The target was a ribbon-helix-helix protein of the CopG family from Actinomycetes, possibly a single domain of the full protein. Its binding site comprised an N-terminal β-strand and the largely hydrophobic faces of the two helices that followed.

Target sequence: MKTLAIRLEDDQHARLTILAKLSGVSVTDAIRTAIDTHLAKLAADKDISAKAESVLADIEREASEQRAAIASLFGDGNSSEASAKTTTATSRGRQGTKD

Starting minibinder, 89 residues: YEVLDEEEAEKVLAENSEEAFKEYLDFKANPDDPINIKELPIINGGKPEVIIVINVVDKDGNEEAVDKLFDIVKPAAVDFIKSALGESS

Backbone model:
Amino acid sequence: MKTLAIRLEDDQHARLTILAKLSGVSVTDAIRTAIDTHLAKLAADKDISAKAESVLADIEREASEQRAAIASLFGDGNSSEASAKTTTATSRGRQGTKD
Amino acid sequence: YEVLDEEEAEKVLAENSEEAFKEYLDFKANPDDPINIKELPIINGGKPEVIIVINVVDKDGNEEAVDKLFDIVKPAAVDFIKSALGESS
């Protein structure tokens, strides 16, 4: 457990109370909201980094599938067109024989 | 306004209001969330003041998680107070 305290003079606390009331909340709720908003911003920044890594992984997987498809075509024209119902090429990115 | 650490806050509460200090201890012992906030009115040398206490905890007792969260919570709370008061202190 870690503790922070903020000591407010009566007039400072009165200002915060009025500001919070205008927003329809208590002073403690206003502070919590400010903290949660900051946390959400930091989480979004980390989420962007994680999404970038996920996108790179997807690109790498797709490139591997293309290499395998080309290699299959080069070595044998096997007809594993289980993609017979393919409305889009992306639908064959499932657990095929790729990598 | 003044930012206090745990030791400073406990000293101010204990010296200025036995009731506020007891409420602080009960609040500290009964966390509901990772971040817990309470207002504690005191009389400091005959002058009314309010101590806003913010406790950061981890339900699993992970001290590293507490430290990381506190490093975010402290500046966020202080910046909010500073902004709301227009840095009038």

The binder's first and third strands paired with either edge of the target strand, while its second strand and third helix lay against the target helices. All structures and binding outcomes were computed, and none was tested experimentally. Each variant was compared with the working design, the best obtained up to that point. Residues belong to the binder unless identified as the target's.

## Variant 1: positions 1 and 37

Predicted binding improved after p.Tyr1Thr + p.Ile37Met. At the N-terminus, Tyr1 had rested on target Ile6 and made a backbone hydrogen bond to target Gln12, whereas Thr1 lay against target Leu8. In the second strand, Met37 met the same target residues as isoleucine: Thr28, Ile31 and Arg32. Val78 also reached target Ile6, although Glu39 and Ala77 lost packing. Neither replacement could be credited alone, and both entered the working design.

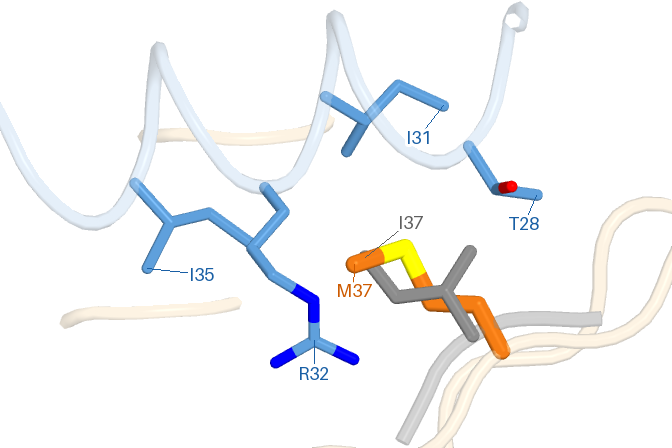
Close-up of p.Ile37Met, with the old side chain in gray, the new in orange, and target Thr28, Ile31, Arg32 and Ile35 in blue. Each close-up shows one of several predicted models, with close polar atoms joined by dashes; a bond that most other predictions lack is treated as absent in the text.

## Variant 2: positions 1 and 49

The p.Thr1Pro + p.Glu49Gln variant looked about equal to the working design in the prediction. Pro1 only grazed the target. In the third strand, Gln49 gave up a salt bridge to target Arg7 and contact with target Leu8, but hydrogen-bonded to target Glu9. Gains and losses may have cancelled, and the pair was not retained.

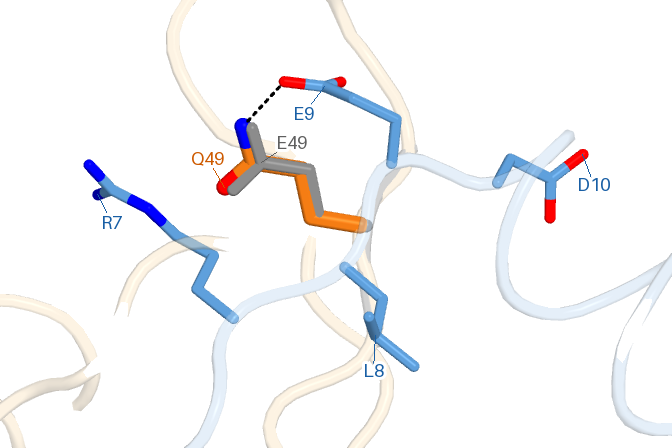
The p.Glu49Gln replacement beside target Arg7 to Asp10, with the old binder superimposed on the new pose.

## Variant 3: positions 81 and 85

Modelled in complex with the target, p.Ile81Ala + p.Leu85Ser was a weaker binder. In the third helix, Ile81 had touched target Ile6, Leu16 and Ile31, of which alanine reached only the first. Ser85 kept the backbone hydrogen bond to target Arg15 but lost leucine's packing against target Arg15 and Leu16. The smaller side chains probably left this hydrophobic patch underfilled, and both were discarded.

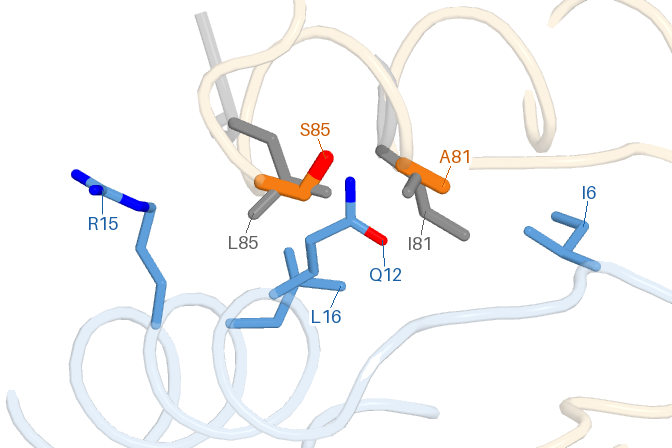
The p.Ile81Ala + p.Leu85Ser replacements near target Ile6, Gln12, Arg15 and Leu16, with the old binder overlaid on the new pose.

## Variant 4: positions 54 and 85

The p.Ile54Ser + p.Leu85Tyr variant was predicted to bind the target worse. Ser54 preserved the third strand's backbone pairing with target Leu4 but no longer packed against it. Tyr85, despite its size, lost contact with target Leu16, along with the backbone hydrogen bond to target Arg15. Poorer coverage of the two target leucines was a plausible cause, and the working design stood.

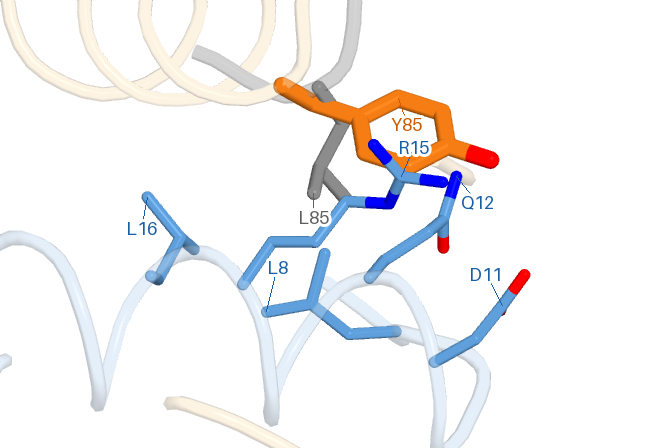
The p.Leu85Tyr replacement among target Leu8, Asp11, Gln12, Arg15 and Leu16.

## Variant 5: positions 6 and 76

Put simply, p.Glu6Ser + p.Ala76Arg left predicted binding much as before. Ser6, in the first helix, touched target Thr3 as glutamate had. Arg76, in the third, added target Ala34 to alanine's contacts with target Ile35 and His38, while binder Ile35 and Val78 lost packing. A long side chain thus appeared to fit at position 76 without evident benefit, and neither replacement was kept.

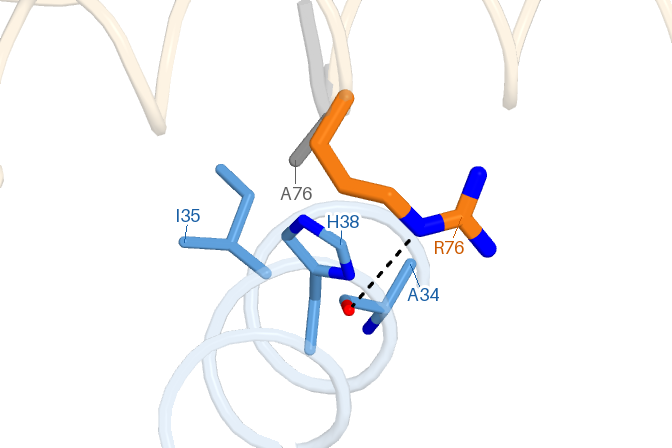
The p.Ala76Arg replacement with target Ala34, Ile35 and His38.

## Variant 6: positions 2 and 12

Computed binding was essentially unchanged after p.Glu2Pro + p.Val12Leu. Pro2 retained the first strand's backbone hydrogen bond to target Arg7 but could not form glutamate's salt bridge. In the first helix, Leu12 settled against that same arginine, which valine had scarcely reached. The added packing may have offset the lost charge pair, and the working design was left as it was.

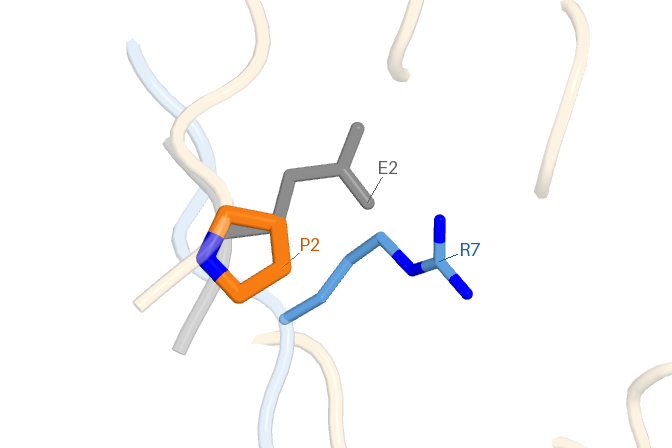
The p.Glu2Pro replacement next to target Arg7.

## Variant 7: positions 49, 50 and 73

In the prediction, p.Glu49Asn + p.Val50His + p.Val73Leu looked like a step backward. Asn49 offered target Arg7 a hydrogen bond in place of a salt bridge and packing. His50 stayed against target His13 and added a hydrogen bond to target Asp10, while Leu73, in the third helix, still met target Ile35. With contacts both gained and lost, no clear cause emerged, and the set was dropped.

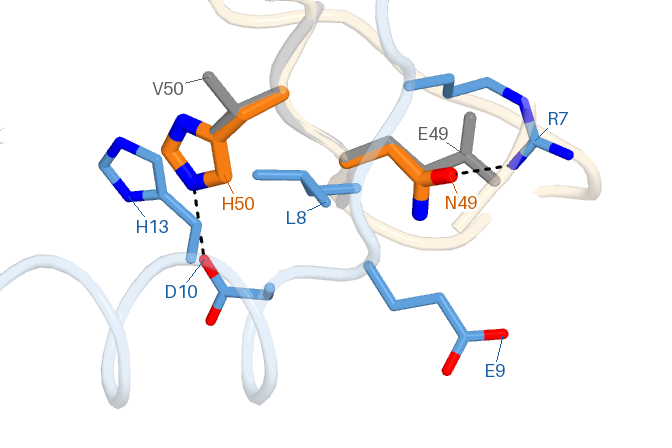
The p.Glu49Asn + p.Val50His replacements alongside target Arg7 to Asp10 and His13.

## Variant 8: positions 37, 49 and 50

The p.Met37Ile + p.Glu49Gln + p.Val50Thr variant was predicted to bind the target better. Restored Ile37 kept the same partners, and two contacts lost in variant 1 returned: Glu39 with target Val27, and Ala77 with target Ile35. Gln49 again exchanged the salt bridge for a hydrogen bond to target Glu9, an acidic neighbour that a neutral amide may suit. Thr50, β-branched like valine, maintained backbone pairing with target Leu8 and contact with target His13. Gln49 had brought no net gain in variant 2, and the improvement could be assigned only to the combination. All three replacements were carried forward.

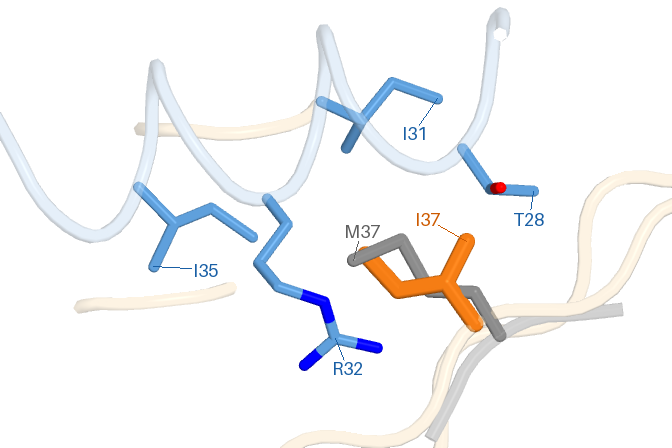
The p.Met37Ile replacement with target Thr28, Ile31, Arg32 and Ile35.

## Variant 9: positions 1, 4 and 12

With p.Thr1Ser + p.Leu4Tyr + p.Val12Phe, the binder was expected to hold the target more tightly. Ser1 traded contact with target Leu8 for a backbone hydrogen bond to target Gln12. Tyr4 preserved the first strand's pairing with target Ala5 and added both packing and a hydrogen bond to target Arg7. Phe12 also lay against this arginine, and Gln49 now hydrogen-bonded to it. Aromatic rings interact favourably with the flat, charged guanidinium group, so fuller enclosure of the arginine was a likely explanation, although no replacement was tested alone. This variant became the working design.

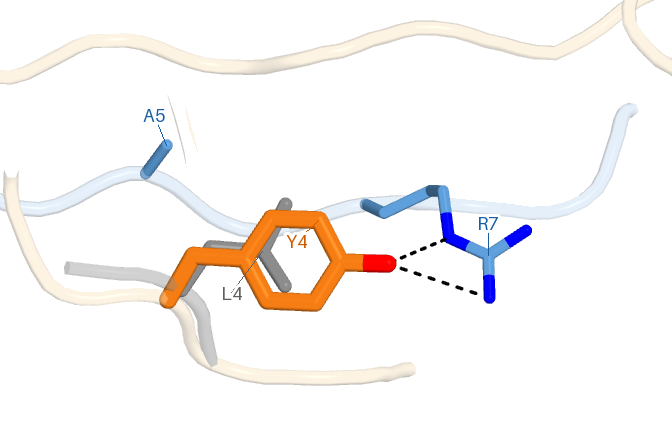
The p.Leu4Tyr replacement beside target Ala5 and Arg7.

## Variant 10: positions 30, 53 and 55

Predicted binding stayed about level after p.Asn30Gly + p.Val53Leu + p.Asn55Asp. Loop position 30 had no lasting contact with the target in either form, and position 53 remained marginal. In the third strand, Asp55 touched target Met1 and Thr3 but lost asparagine's hydrogen bond to the latter. Glu6 gained hydrogen bonds to that threonine's backbone, perhaps compensating. None of the three was adopted.

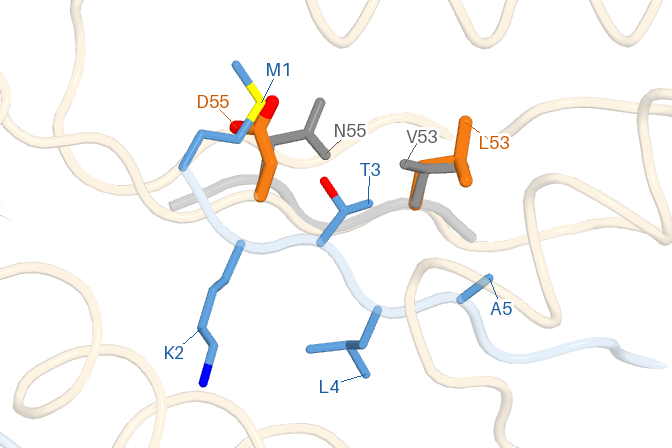
The p.Val53Leu + p.Asn55Asp replacements along target Met1 to Ala5.

## Variant 11: positions 49, 50 and 86

The p.Gln49Arg + p.Thr50Gln + p.Gly86Gln variant looked like a setback for computed binding. Arg49 lost glutamine's hydrogen bonds to target Arg7 and Glu9 and brought a positive charge close to the target arginine. Gln50 reproduced threonine's contacts, and Gln86, in the C-terminal loop, made no consistent contact. Charge repulsion probably contributed, although Ile81 and Leu85 also parted from target Leu16. The variant was set aside.

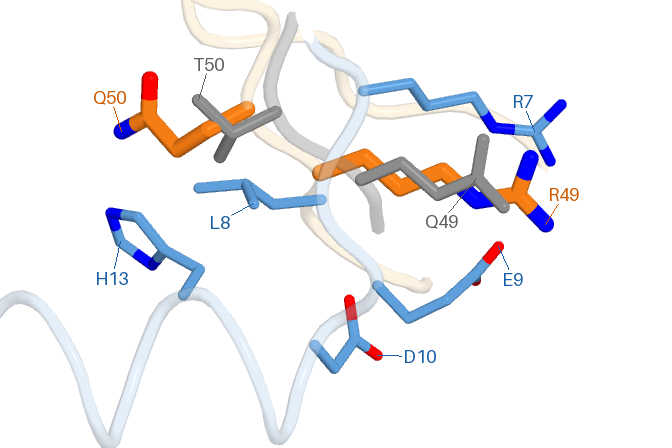
The p.Gln49Arg + p.Thr50Gln replacements near target Arg7 to Asp10 and His13.

## Variant 12: positions 24 and 28

When modelled with the target, p.Tyr24Gln + p.Lys28Trp was a weaker binder. Both positions lay in the second helix. Lys28 had rested against target Met1, whereas Trp28 found no stable partner, and position 24 only brushed the target before and after. Glu6 even gained a salt bridge to target Lys2, so the contacts explained the decline poorly. The working design was retained.

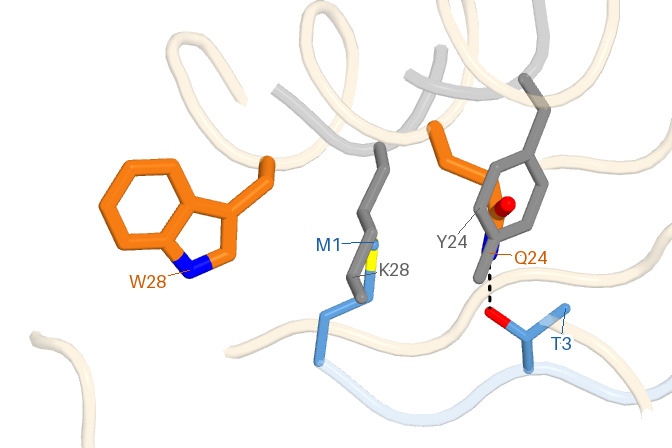
The p.Tyr24Gln + p.Lys28Trp replacements near target Met1 and Thr3, with the old binder superimposed on the new pose.

## Variant 13: positions 49 and 54

The p.Gln49Asp + p.Ile54Asp variant was predicted to bind far worse. It could not be placed reliably on the target, so its contacts were unknown. Gln49 had hydrogen-bonded to target Arg7 and Glu9, and Ile54 had packed against target Leu4. Burying a charge beside that leucine was the likelier problem, since position 49 had accommodated glutamate and a polar residue at 54 had already accompanied a decline. Neither aspartate was kept.

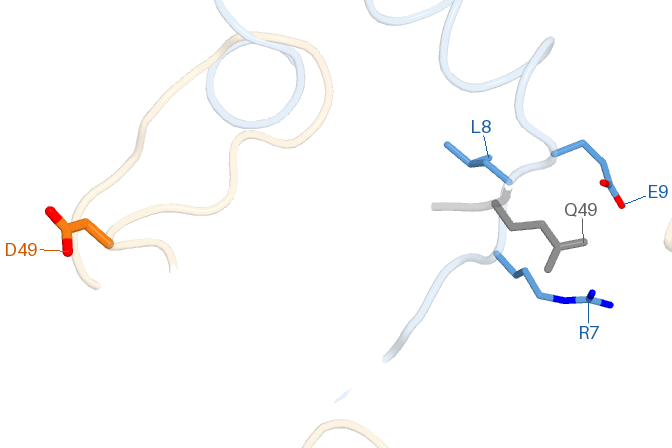
The p.Gln49Asp replacement beside target Arg7, Leu8 and Glu9, with the variant laid onto the earlier design's pose.

## Variant 14: positions 12, 56 and 81

In short, p.Phe12Leu + p.Val56Leu + p.Ile81Met loosened the binder's predicted hold. Leu12 still touched target Arg7, though without an aromatic face, and Leu56 kept the backbone pairing with target Lys2. Met81 retained target Leu16 and Ile31 but shifted from target Ile6 to Leu8. Loss of the ring or methionine's greater flexibility may have mattered, but these modest contact changes did not settle the question. The replacements were discarded.

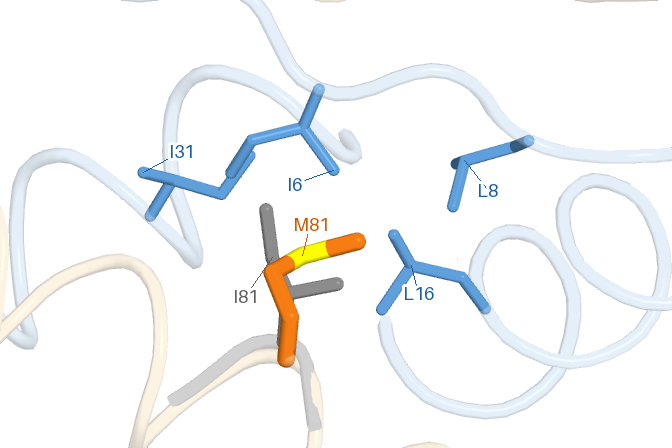
The p.Ile81Met replacement among target Ile6, Leu8, Leu16 and Ile31.

## Variant 15: positions 50, 52 and 55

Predicted binding fell sharply after p.Thr50Asn + p.Ile52Trp + p.Asn55Arg. All three third-strand positions kept their partners, and Asn50 added a hydrogen bond to target His13. Where Ile52 had fitted against target Leu8 and Ile31, tryptophan also extended to target His13, Val27 and Thr28. However, Ile37 lost target Ile31, Tyr4 lost packing against target Ala5, and Lys28 lost target Met1. The bulky indole may have crowded the core and displaced other packing, though its effect was not isolated. The working design stood.

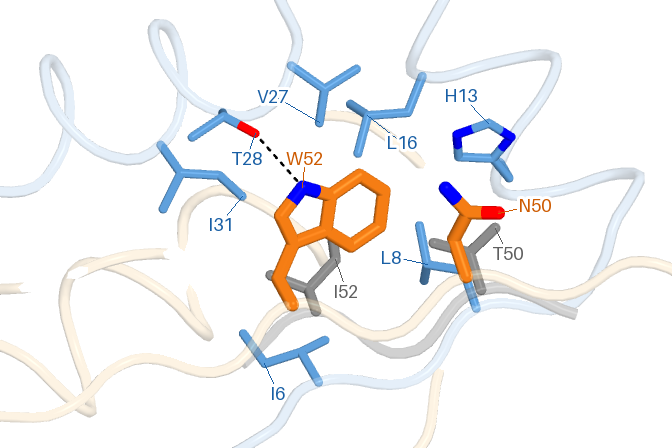
The p.Thr50Asn + p.Ile52Trp replacements amid target residues including Leu8, His13, Val27, Thr28 and Ile31.

## Variant 16: positions 5 and 9

The p.Asp5Ser + p.Ala9Gly variant looked neutral in the prediction. Before and after, loop position 5 only skimmed target Thr3, and position 9, in the first helix, only skimmed target Ala5. Their peripheral location probably explained the tolerance, and neither replacement was carried forward.

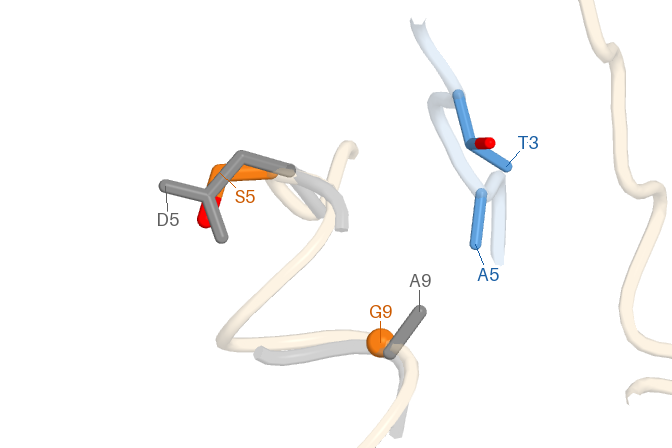
The p.Asp5Ser + p.Ala9Gly replacements near target Thr3 and Ala5.

## The final design and the target's preferences

The best design overall was variant 9, which differed from the start by p.Tyr1Ser + p.Leu4Tyr + p.Val12Phe + p.Glu49Gln + p.Val50Thr. It was predicted to bind far better than the starting design, and its interface was modelled with confidence.

Final sequence: SEVYDEEEAEKFLAENSEEAFKEYLDFKANPDDPINIKELPIINGGKPQTIIVINVVDKDGNEEAVDKLFDIVKPAAVDFIKSALGESS

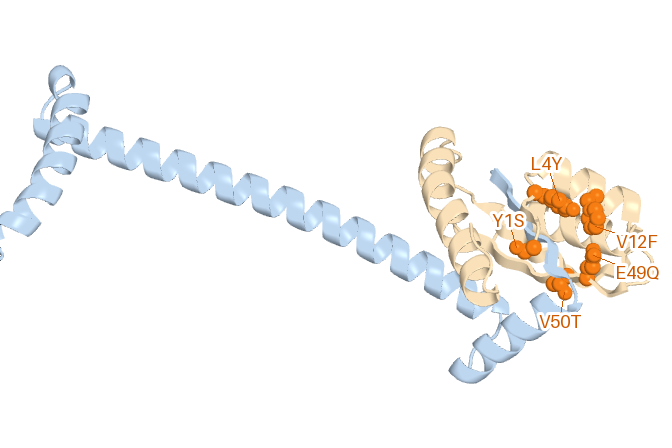
The whole final complex, with the target in pale blue, the binder in pale orange, and side chains differing from the start as orange spheres.

Because every variant combined several replacements, preferences at single positions remained inferences. The predictions favoured a binder that paired with both edges of the target strand, through the backbones of positions 2 and 4 on one side and 48, 50, 52, 54 and 56 on the other. Around target Arg7, they favoured aromatic residues at 4 and 12, supported by Glu2 and by a neutral Gln49 that also reached target Glu9, with a compact, β-branched threonine at 50.

The hydrophobic surface formed by target Leu4, Ile6, Leu8, Leu16 and Ile31 was best matched by branched aliphatic side chains: isoleucine at 37, 52, 54 and 81, and leucine at 85. Positions 5, 6, 9, 30, 53 and 76 tolerated the replacements tried. The predictions argued against a positive charge at 49, polar or charged residues at 54, small residues at 81 and 85, and bulky aromatics at 28, 52 or 85, even where a larger side chain touched more of the target.